# Reading the interface of a minibinder against a mycobacterial Aha1-like protein

The target is the Activator of Hsp90 ATPase homologue 1/2-like C-terminal domain-containing protein from Mycobacteriaceae: MKDNPTNLESAVPDDANDIATIILDQFYPHPAARVWSVMVCPDAMEEWLMDPVGFRPEVGTRFRFIAFPIPVADFSGALSCEVLAATPNAVLSMRWWDMKSSKQTEWTVTWTLQEVPGGTMVTLRHEGFDLDDPASRIYRTLSERGWPGTMGRLGRCIDSAPRGGDQPPHCLVTDVSA

The starting design is a 76-residue helical minibinder: MTPREIVEALAREVESTADELERRGLDPALVHAMRASVEAAKRFLSDPEVVLHVARRKGGIAHDAFMVIAYDLLRQ

Predicted complex (target, then binder):
């Protein structure tokens, strides 16, 4: 098929403000506190996102993700990460960088939570792609196509999370007391 | 299944999906990307910590994207 819809090097978003950035909005029919507590729980994160090694929702925390390698995207699968923002019920932001890539590669990934009628709207922003680099364009294409499923898994984790009081302490870490 | 067997099964799924795309003449760039990832994943099998983490999560965002894109193409 000549005009393949999945040209990995040509996926440029139509966002007029920042064409390299991936933006995705996802609604969850749950309060922001419930969404937050599941989003930042390391046991849940290994199910919906990637297995975090050392993650805590505290600014400055350095941790790692390990994922499946994609050499054509210059993505080794070994990410070093740092928490840039962790405001309960409002924003989680991280820097990701690939220590083993052949280039300096660094992304910022931000989830912003806003309560709306009937639930919570979460906006994902994934920034740092270099559209002049073919490998970076490939990683952007794959990331753009993978995020909807990833955010859907988060929704399933939120739907199935036990109500408060029934949860293991380490599984749902919510810092609502602060 | 052991963590090693789980990672091997993930890699086989990616490879068999790439084989089907290739057989149908679909998206040679994706086929190349998928095969390169299978080869890279074989090198991970020598590191038990990496194997454990990949097995628990089943590949991550980029692996999911491979499968979503490939399955959408195969359904045409």
């Amino acid at each position: 098929m000549k005009d393949n819809p999945t040209n990995l090097e040509s996926a440029v978003p139509d966002d007029a403000n920042d064409i390299a950035t991936i933006i995705l909005d996802q609604f969850y029919p749950h309060p922001a506190a419930r969404v937050w507590s599941v989003m930042v729980c390391p046991d849940a994160m290994e199910e919906w996102l990637m297995d975090p090694v050392g993650f805590r929702p505290e600014v400055g925390t350095r941790f790692r993700f390990i994922a499946f390698p994609i050499p054509v995207a210059d993505f080794s699968g070994a990410l070093s990460c740092e928490v840039l923002a962790a405001t309960p019920n409002a924003v989680l932001s991280m820097r990701w960088w690939d220590m083993k890539s052949s280039k300096q590669t660094e992304w910022t990934v931000t989830w912003t939570l806003q309560e709306v009628p009937g639930g919570t709207m979460v906006t994902l922003r994934h920034e740092g792609f270099d559209l002049d680099d073919p490998a970076s364009r490939i990683y952007r294409t794959l990331s753009e196509r993978g995020w909807p499923g990833t955010m859907g898994r988060l929704g399933r984790c939120i739907d199935s999370a036990p109500r408060g009081g029934d949860q293991p302490p380490h599984c749902l870490v919510t810092d609502v007391s602060a | 299944m052991t963590p090693r067997e789980i990672v091997e099964a993930l890699a086989r799924e990616v490879e068999s999906t790439a084989d089907e795309l290739e057989r149908r003449g679909l998206d040679p760039a994706l086929v190349h990307a998928m095969r390169a990832s299978v080869e890279a994943a074989k090198r991970f099998l020598s590191d038990p910590e990496v194997v454990l983490h990949v097995a628990r999560r089943k590949g991550g965002i980029a692996h999911d994207a491979f499968m979503v894109i490939a399955y959408d193409l195969l359904r045409q």

The target site includes a largely nonpolar loop (Phe68, Pro69, Ile70, Pro71 and Val72) and a helical surface bearing Tyr139, Leu142, Gly146 and Trp147. Leu49, Ile66 and Trp96 add hydrophobic surface, while Glu46, Asp51, Arg64, Arg145 and Arg153 supply charges.

Every structure and binding outcome here comes from computation, not experiment. Each round mutates the binder and compares the variant with the running best, initially the starting design.

## Round 1: Ser37→Ala

What happens when Ser37, in binder helix 2, loses its hydroxyl?

Prediction: The variant is less likely to bind, by the model. Serine rests against target Phe68 and hydrogen-bonds to the backbone of Pro69. Alanine cannot make that bond, a plausible cause, though the variant's placement is too uncertain to show its contacts.

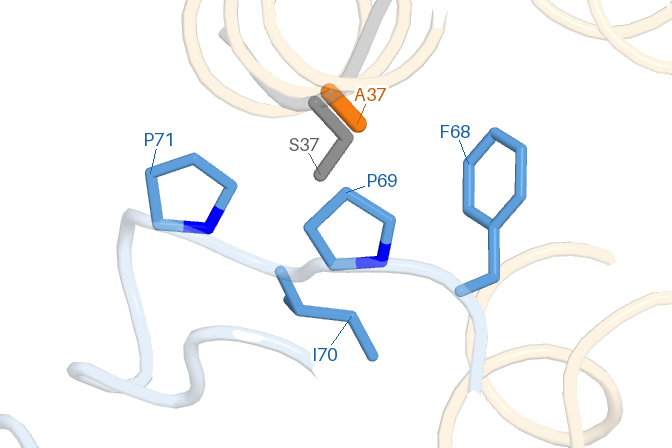
Ser37→Ala beside target Phe68 and Pro69, with the old side chain gray, the new one orange and target residues blue. Dashes in these pictures mark polar contacts in a single prediction; the description keeps to bonds found in a majority of the models.

## Round 2: Arg56→Lys

How does lysine compare with arginine at position 56 in binder helix 3?

Prediction: Modelled binding is about the same, and Arg56 stays. Arginine forms salt bridges with target Glu46 and Asp51, whereas lysine reaches only Glu46. Bridging both acids appears unnecessary.

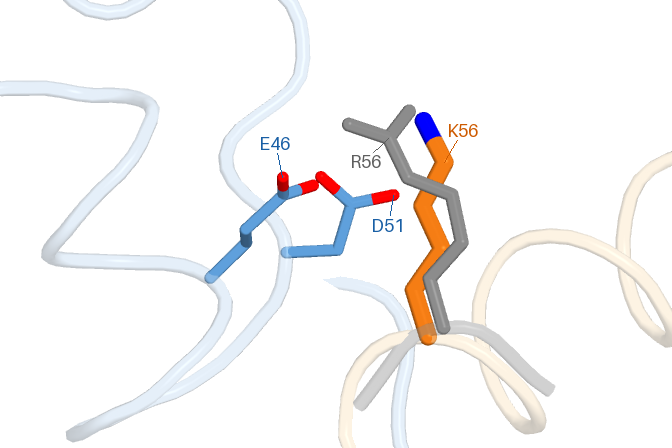
Arg56→Lys with target Glu46 and Asp51.

## Round 3: Ala40→Val/Ala65→Lys

What follows from placing valine at position 40 in binder helix 2 and lysine at position 65 in helix 4?

Prediction: The pair brings a predicted loss. Binder Ala40 lies against target Pro69 and Pro71, and binder Ala65 against target Leu142 and Arg145. Larger side chains may crowd these spots, but the variant cannot be placed reliably, and neither mutation can be blamed alone.

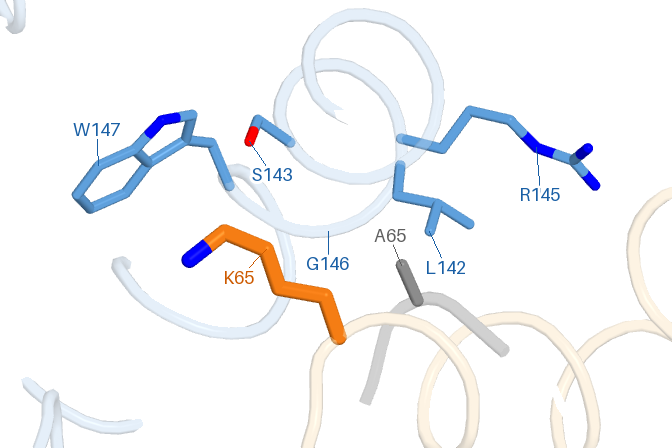
Ala65→Lys near target Leu142, Arg145 and Gly146.

## Round 4: Ala11→Ile

Does it matter if Ala11, in binder helix 1, becomes isoleucine?

Prediction: This is a predicted gain, and Ile11 joins the running best. Both residues only graze target Phe68, so the contacts do not explain the improvement.

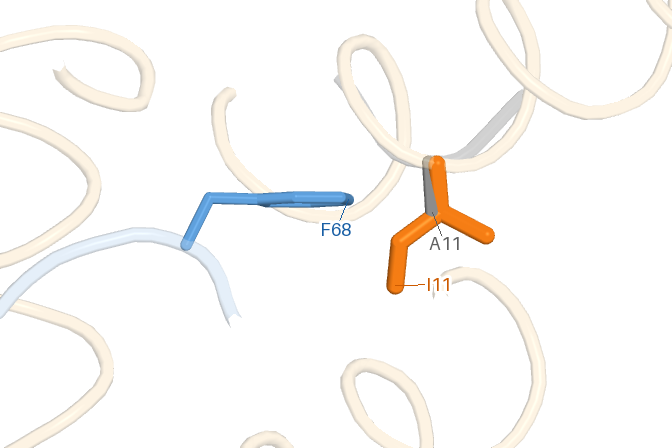
Ala11→Ile near target Phe68.

## Round 5: Ser37→Ala

With binder Ile11 in place, how does alanine fare at position 37 in helix 2?

Prediction: Again there is a predicted loss, so Ser37 stays. Alanine keeps the contact with target Phe68 but lacks the hydrogen bond to the Pro69 backbone. Together with round 1, this suggests that the hydroxyl helps secure the target loop.

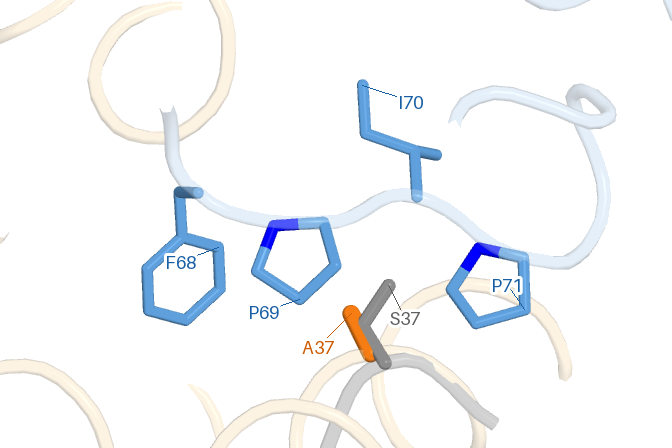
Ser37→Ala along target Phe68, Pro69, Ile70 and Pro71.

## Round 6: Gly59→Ile

What does isoleucine do in place of Gly59, in the loop between binder helices 3 and 4?

Prediction: By the model, it makes the design less likely to bind. Glycine shares a backbone-to-backbone hydrogen bond with target Phe68, while isoleucine finds no lasting contact. Binder His53 also loses its bond to target Asp51, and binder Arg57 lets go of target Leu49. The loop may need a conformation that a branched residue cannot easily adopt.

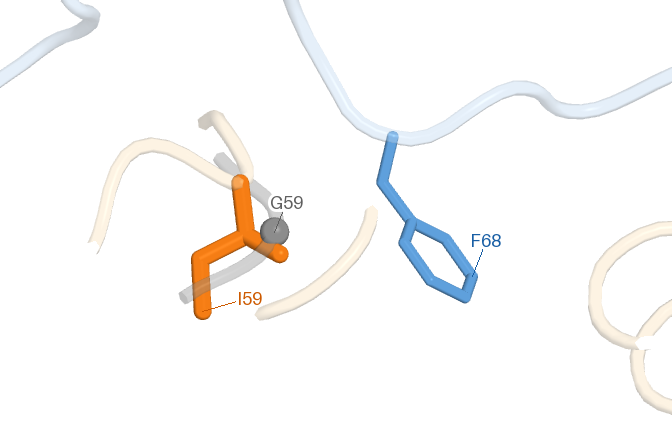
Gly59→Ile with target Phe68.

## Round 7: Ala65→Gly

What is the effect of replacing Ala65 with glycine in binder helix 4?

Prediction: The result is a large predicted gain, and Gly65 is carried forward. Alanine presses on target Leu142 and Arg145, while glycine only brushes these and Gly146. Binder Ala62 meanwhile moves from target Ile70 to Tyr139. Glycine usually destabilizes a helix, but losing the methyl group here may let the binder and target helices settle together better.

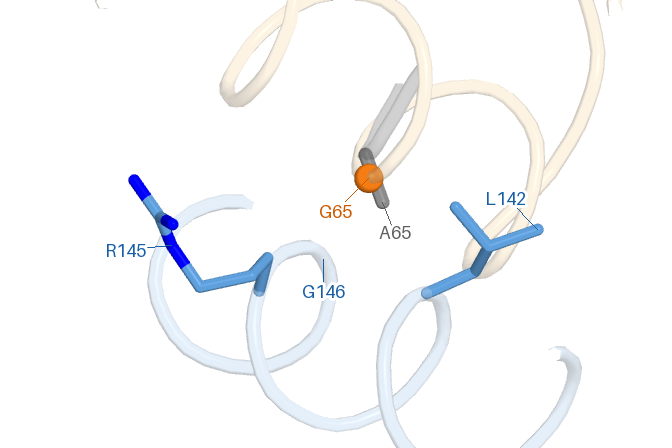
Ala65→Gly opposite target Leu142, Arg145 and Gly146.

## Round 8: Ile61→Tyr

How does the design respond to tyrosine at position 61 in binder helix 4?

Prediction: It shows a predicted loss. Isoleucine sits in a pocket lined by target Leu49, Trp96, Ser143, Gly146, Trp147 and Thr150. Tyrosine gives up Leu49 and Gly146, reaches Met50 and His126, and hydrogen-bonds to Tyr139. Despite these new partners, its bulky, polar-tipped ring probably fits the pocket less well.

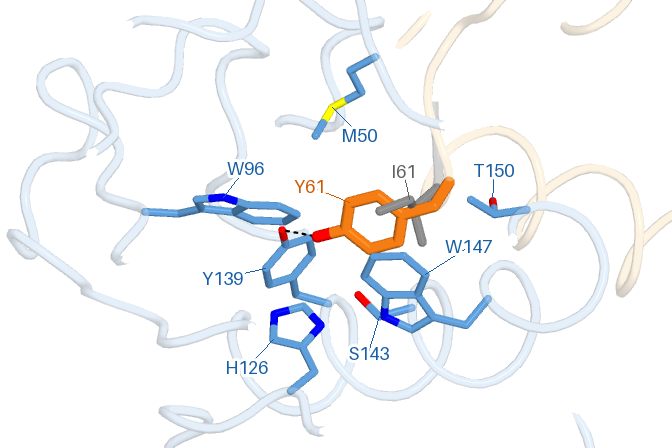
Ile61→Tyr among target Met50, Trp96, His126, Tyr139 and Trp147.

## Round 9: Ala62→Arg

What happens when Ala62, in binder helix 4, becomes arginine?

Prediction: The variant is far less likely to bind, by the model. Alanine nestles against target Tyr139, whereas arginine merely skims target Arg153, another positive residue. Binder Gly59 also loses its backbone bond to target Phe68. A long, charged side chain seems to disturb the close fit here.

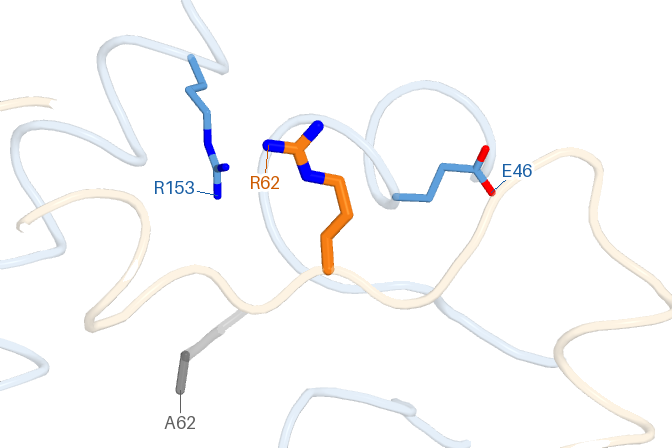
Ala62→Arg with target Glu46 and Arg153, the old binder overlaid on the new pose.

## Round 10: Ala33→Phe

How does phenylalanine fare at position 33 in binder helix 2?

Prediction: It brings a large predicted loss. Alanine touches target Val72, and phenylalanine keeps that contact while adding Leu8 and Ile138. The contacts alone do not explain the loss, though the rigid ring may be awkward to accommodate.

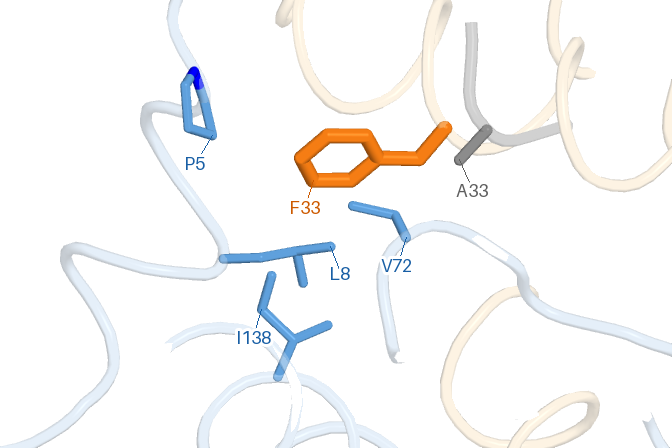
Ala33→Phe near target Pro5, Leu8, Val72 and Ile138.

## Round 11: Val14→Arg/His53→Phe

What comes of combining arginine at position 14 in binder helix 1 with phenylalanine at position 53 in helix 3?

Prediction: Together they give a large predicted loss. Like valine, arginine contacts target Phe68, and it adds a hydrogen bond to the Ala67 backbone. Histidine bonds to target Asp51 and touches Val53 and Ile66, but phenylalanine holds no consistent contact. The binder shifts, parting its Ser37 from target Phe68 and its Ile61 from target Leu49. Either mutation, or both, could be responsible.

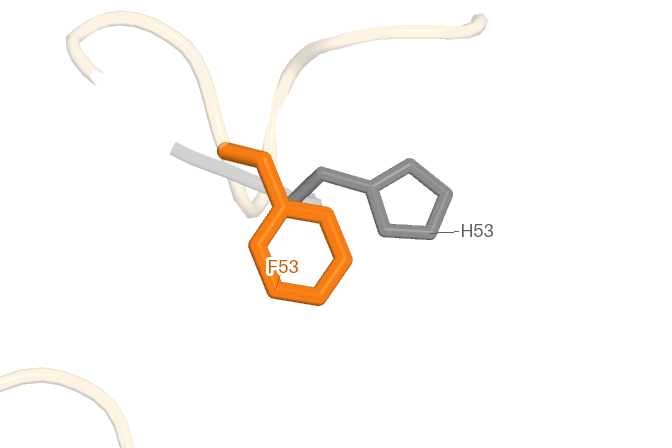
His53→Phe, with the old binder overlaid on the new pose and no target residue near enough to draw.

## Round 12: Arg56→Asn

Does a shorter, neutral asparagine at position 56 in binder helix 3 make a difference?

Prediction: Modelled binding is essentially unchanged, and Arg56 remains. Salt bridges to target Glu46 and Asp51 give way to a hydrogen bond and packing with Asp51. As lysine is also tolerated, a polar contact with one of these acids may be enough.

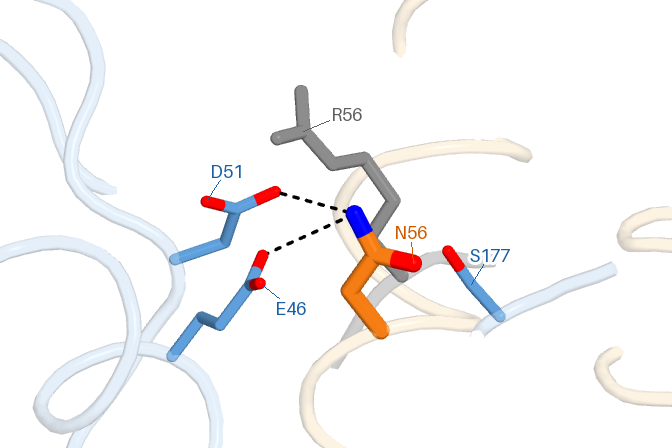
Arg56→Asn with target Glu46, Asp51 and Ser177.

## Round 13: Ala33→Leu

What does leucine do at position 33 in binder helix 2?

Prediction: The design is more likely to bind, by the model, and Leu33 enters the running best. Leucine extends alanine's contact with target Val72 to Ile70 and Leu142, while binder Phe66 gains contact with target Phe68. Leucine apparently fills a hydrophobic patch that phenylalanine, reaching toward target Leu8 and Ile138, misses.

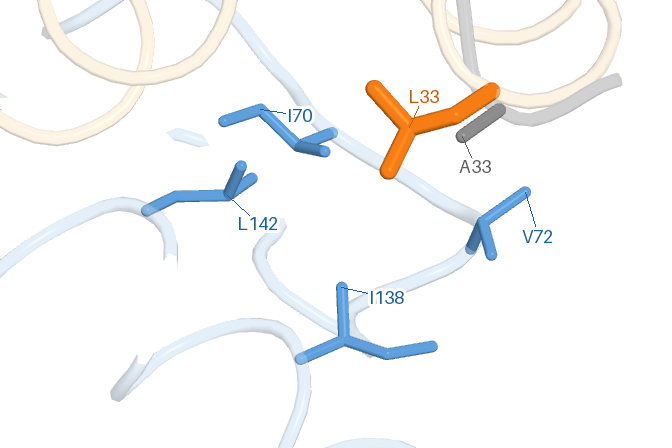
Ala33→Leu among target Ile70, Val72, Ile138 and Leu142.

## Round 14: Arg57→Gly/Asp64→Glu

What follows from glycine at position 57 in binder helix 3 together with glutamate at position 64 in helix 4?

Prediction: The pair yields a predicted gain, and both mutations are kept. Arginine leans on target Met50, while glycine only lightly meets that region. Glutamate retains aspartate's salt bridge to target Arg153, lies against Gly146 and Gly149, and hydrogen-bonds to Thr150. Binder Glu49 also gains a salt bridge to target Arg64. This round alone cannot divide the credit.

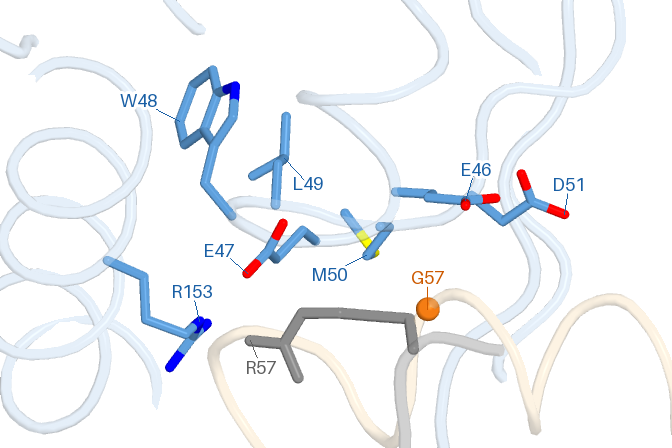
Arg57→Gly near target Glu46, Leu49, Met50, Asp51 and Arg153.

## Round 15: His53→Lys

How does lysine compare with histidine at position 53 in binder helix 3?

Prediction: The two are about level in the model, so His53 stays. Histidine hydrogen-bonds to target Asp51 and touches Val53 and Ile66. Lysine keeps Ile66 and engages Asp51 through a salt bridge and a backbone hydrogen bond, so it may fill a similar role. Elsewhere, binder Lys58 meets target Arg153, but binder Glu49 loses target Arg64.

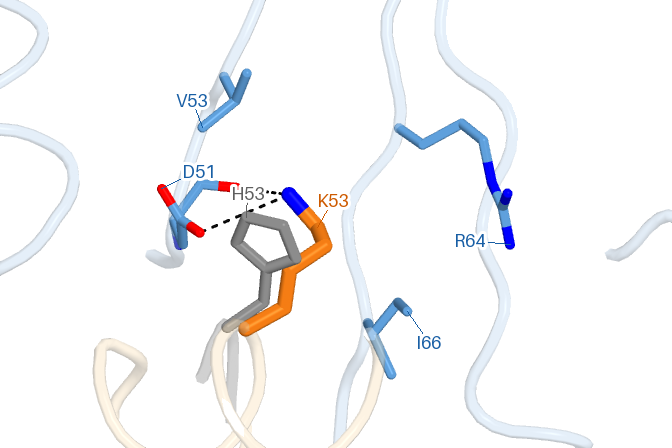
His53→Lys with target Asp51, Val53, Arg64 and Ile66.

## Round 16: Ile61→Val

What happens when Ile61, in binder helix 4, is shortened to valine?

Prediction: Expected binding hardly changes, and Ile61 is retained. Valine loses target Leu49 and Trp96 but holds Ser143, Gly146 and Trp147. Set beside the tyrosine result, this suggests that the pocket tolerates a little spare room better than a large ring.

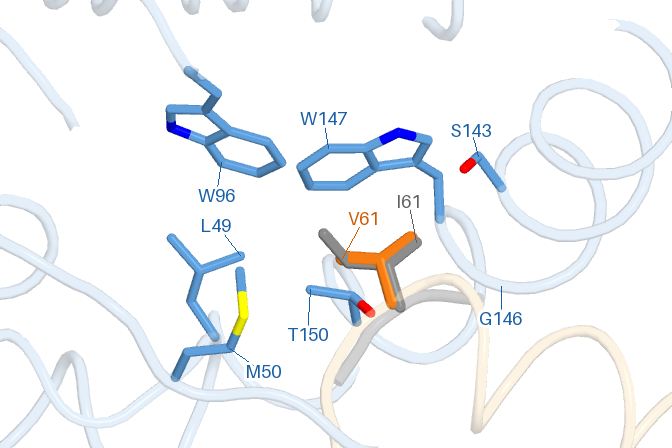
Ile61→Val among target Leu49, Trp96, Ser143, Gly146 and Trp147.

## Round 17: Glu64→Asp

What is the effect of returning position 64 in binder helix 4 to aspartate?

Prediction: There is no clear predicted change, and Glu64 stays. Aspartate keeps the salt bridge to target Arg153 but drops the contacts with Gly146, Gly149 and Thr150. Those extras seem dispensable, which points to Arg57→Gly as the likelier source of the gain in round 14.

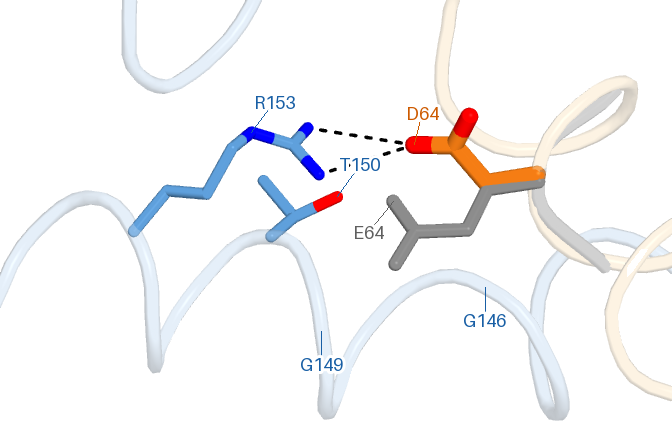
Glu64→Asp with target Gly146, Gly149, Thr150 and Arg153.

## The resulting design

The overall best carries Ala11→Ile/Ala33→Leu/Arg57→Gly/Asp64→Glu/Ala65→Gly. By the model, it is far more likely to bind than the starting design, and its interface is predicted with confidence.

Its sequence is: MTPREIVEALIREVESTADELERRGLDPALVHLMRASVEAAKRFLSDPEVVLHVARGKGGIAHEGFMVIAYDLLRQ

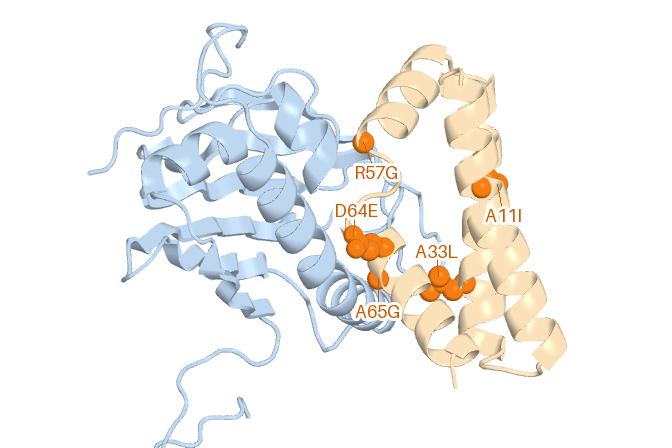
The whole final complex, with the target pale blue, the binder pale orange and side chains that differ from the start as orange spheres.

## What this target wants from a binder

The predictions favor a hydrophobic cradle for target Phe68, including binder Leu10, Ile11, Val14, Ala41 and Phe66, with binder Ser37 and Gly59 hydrogen-bonding to the target loop's backbone. Leucine at binder position 33 links that loop to target Leu142.

Along binder helix 4, they favor isoleucine or valine at 61, a small alanine at 62, either acid at 64 facing target Arg153, and glycine at 65. Binder helix 3 allows more choice near target Glu46 and Asp51: histidine or lysine at 53, and arginine, lysine or asparagine at 56, with glycine probably helpful at 57.

The predictions disfavor removing the binder's hydroxyl at 37, or placing isoleucine at 59, arginine at 62, phenylalanine at 33 or tyrosine at 61. Ala40→Val/Ala65→Lys and Val14→Arg/His53→Phe are disfavored as pairs. In the modelled complexes, a side chain's fit appears to matter more than how many target residues it reaches.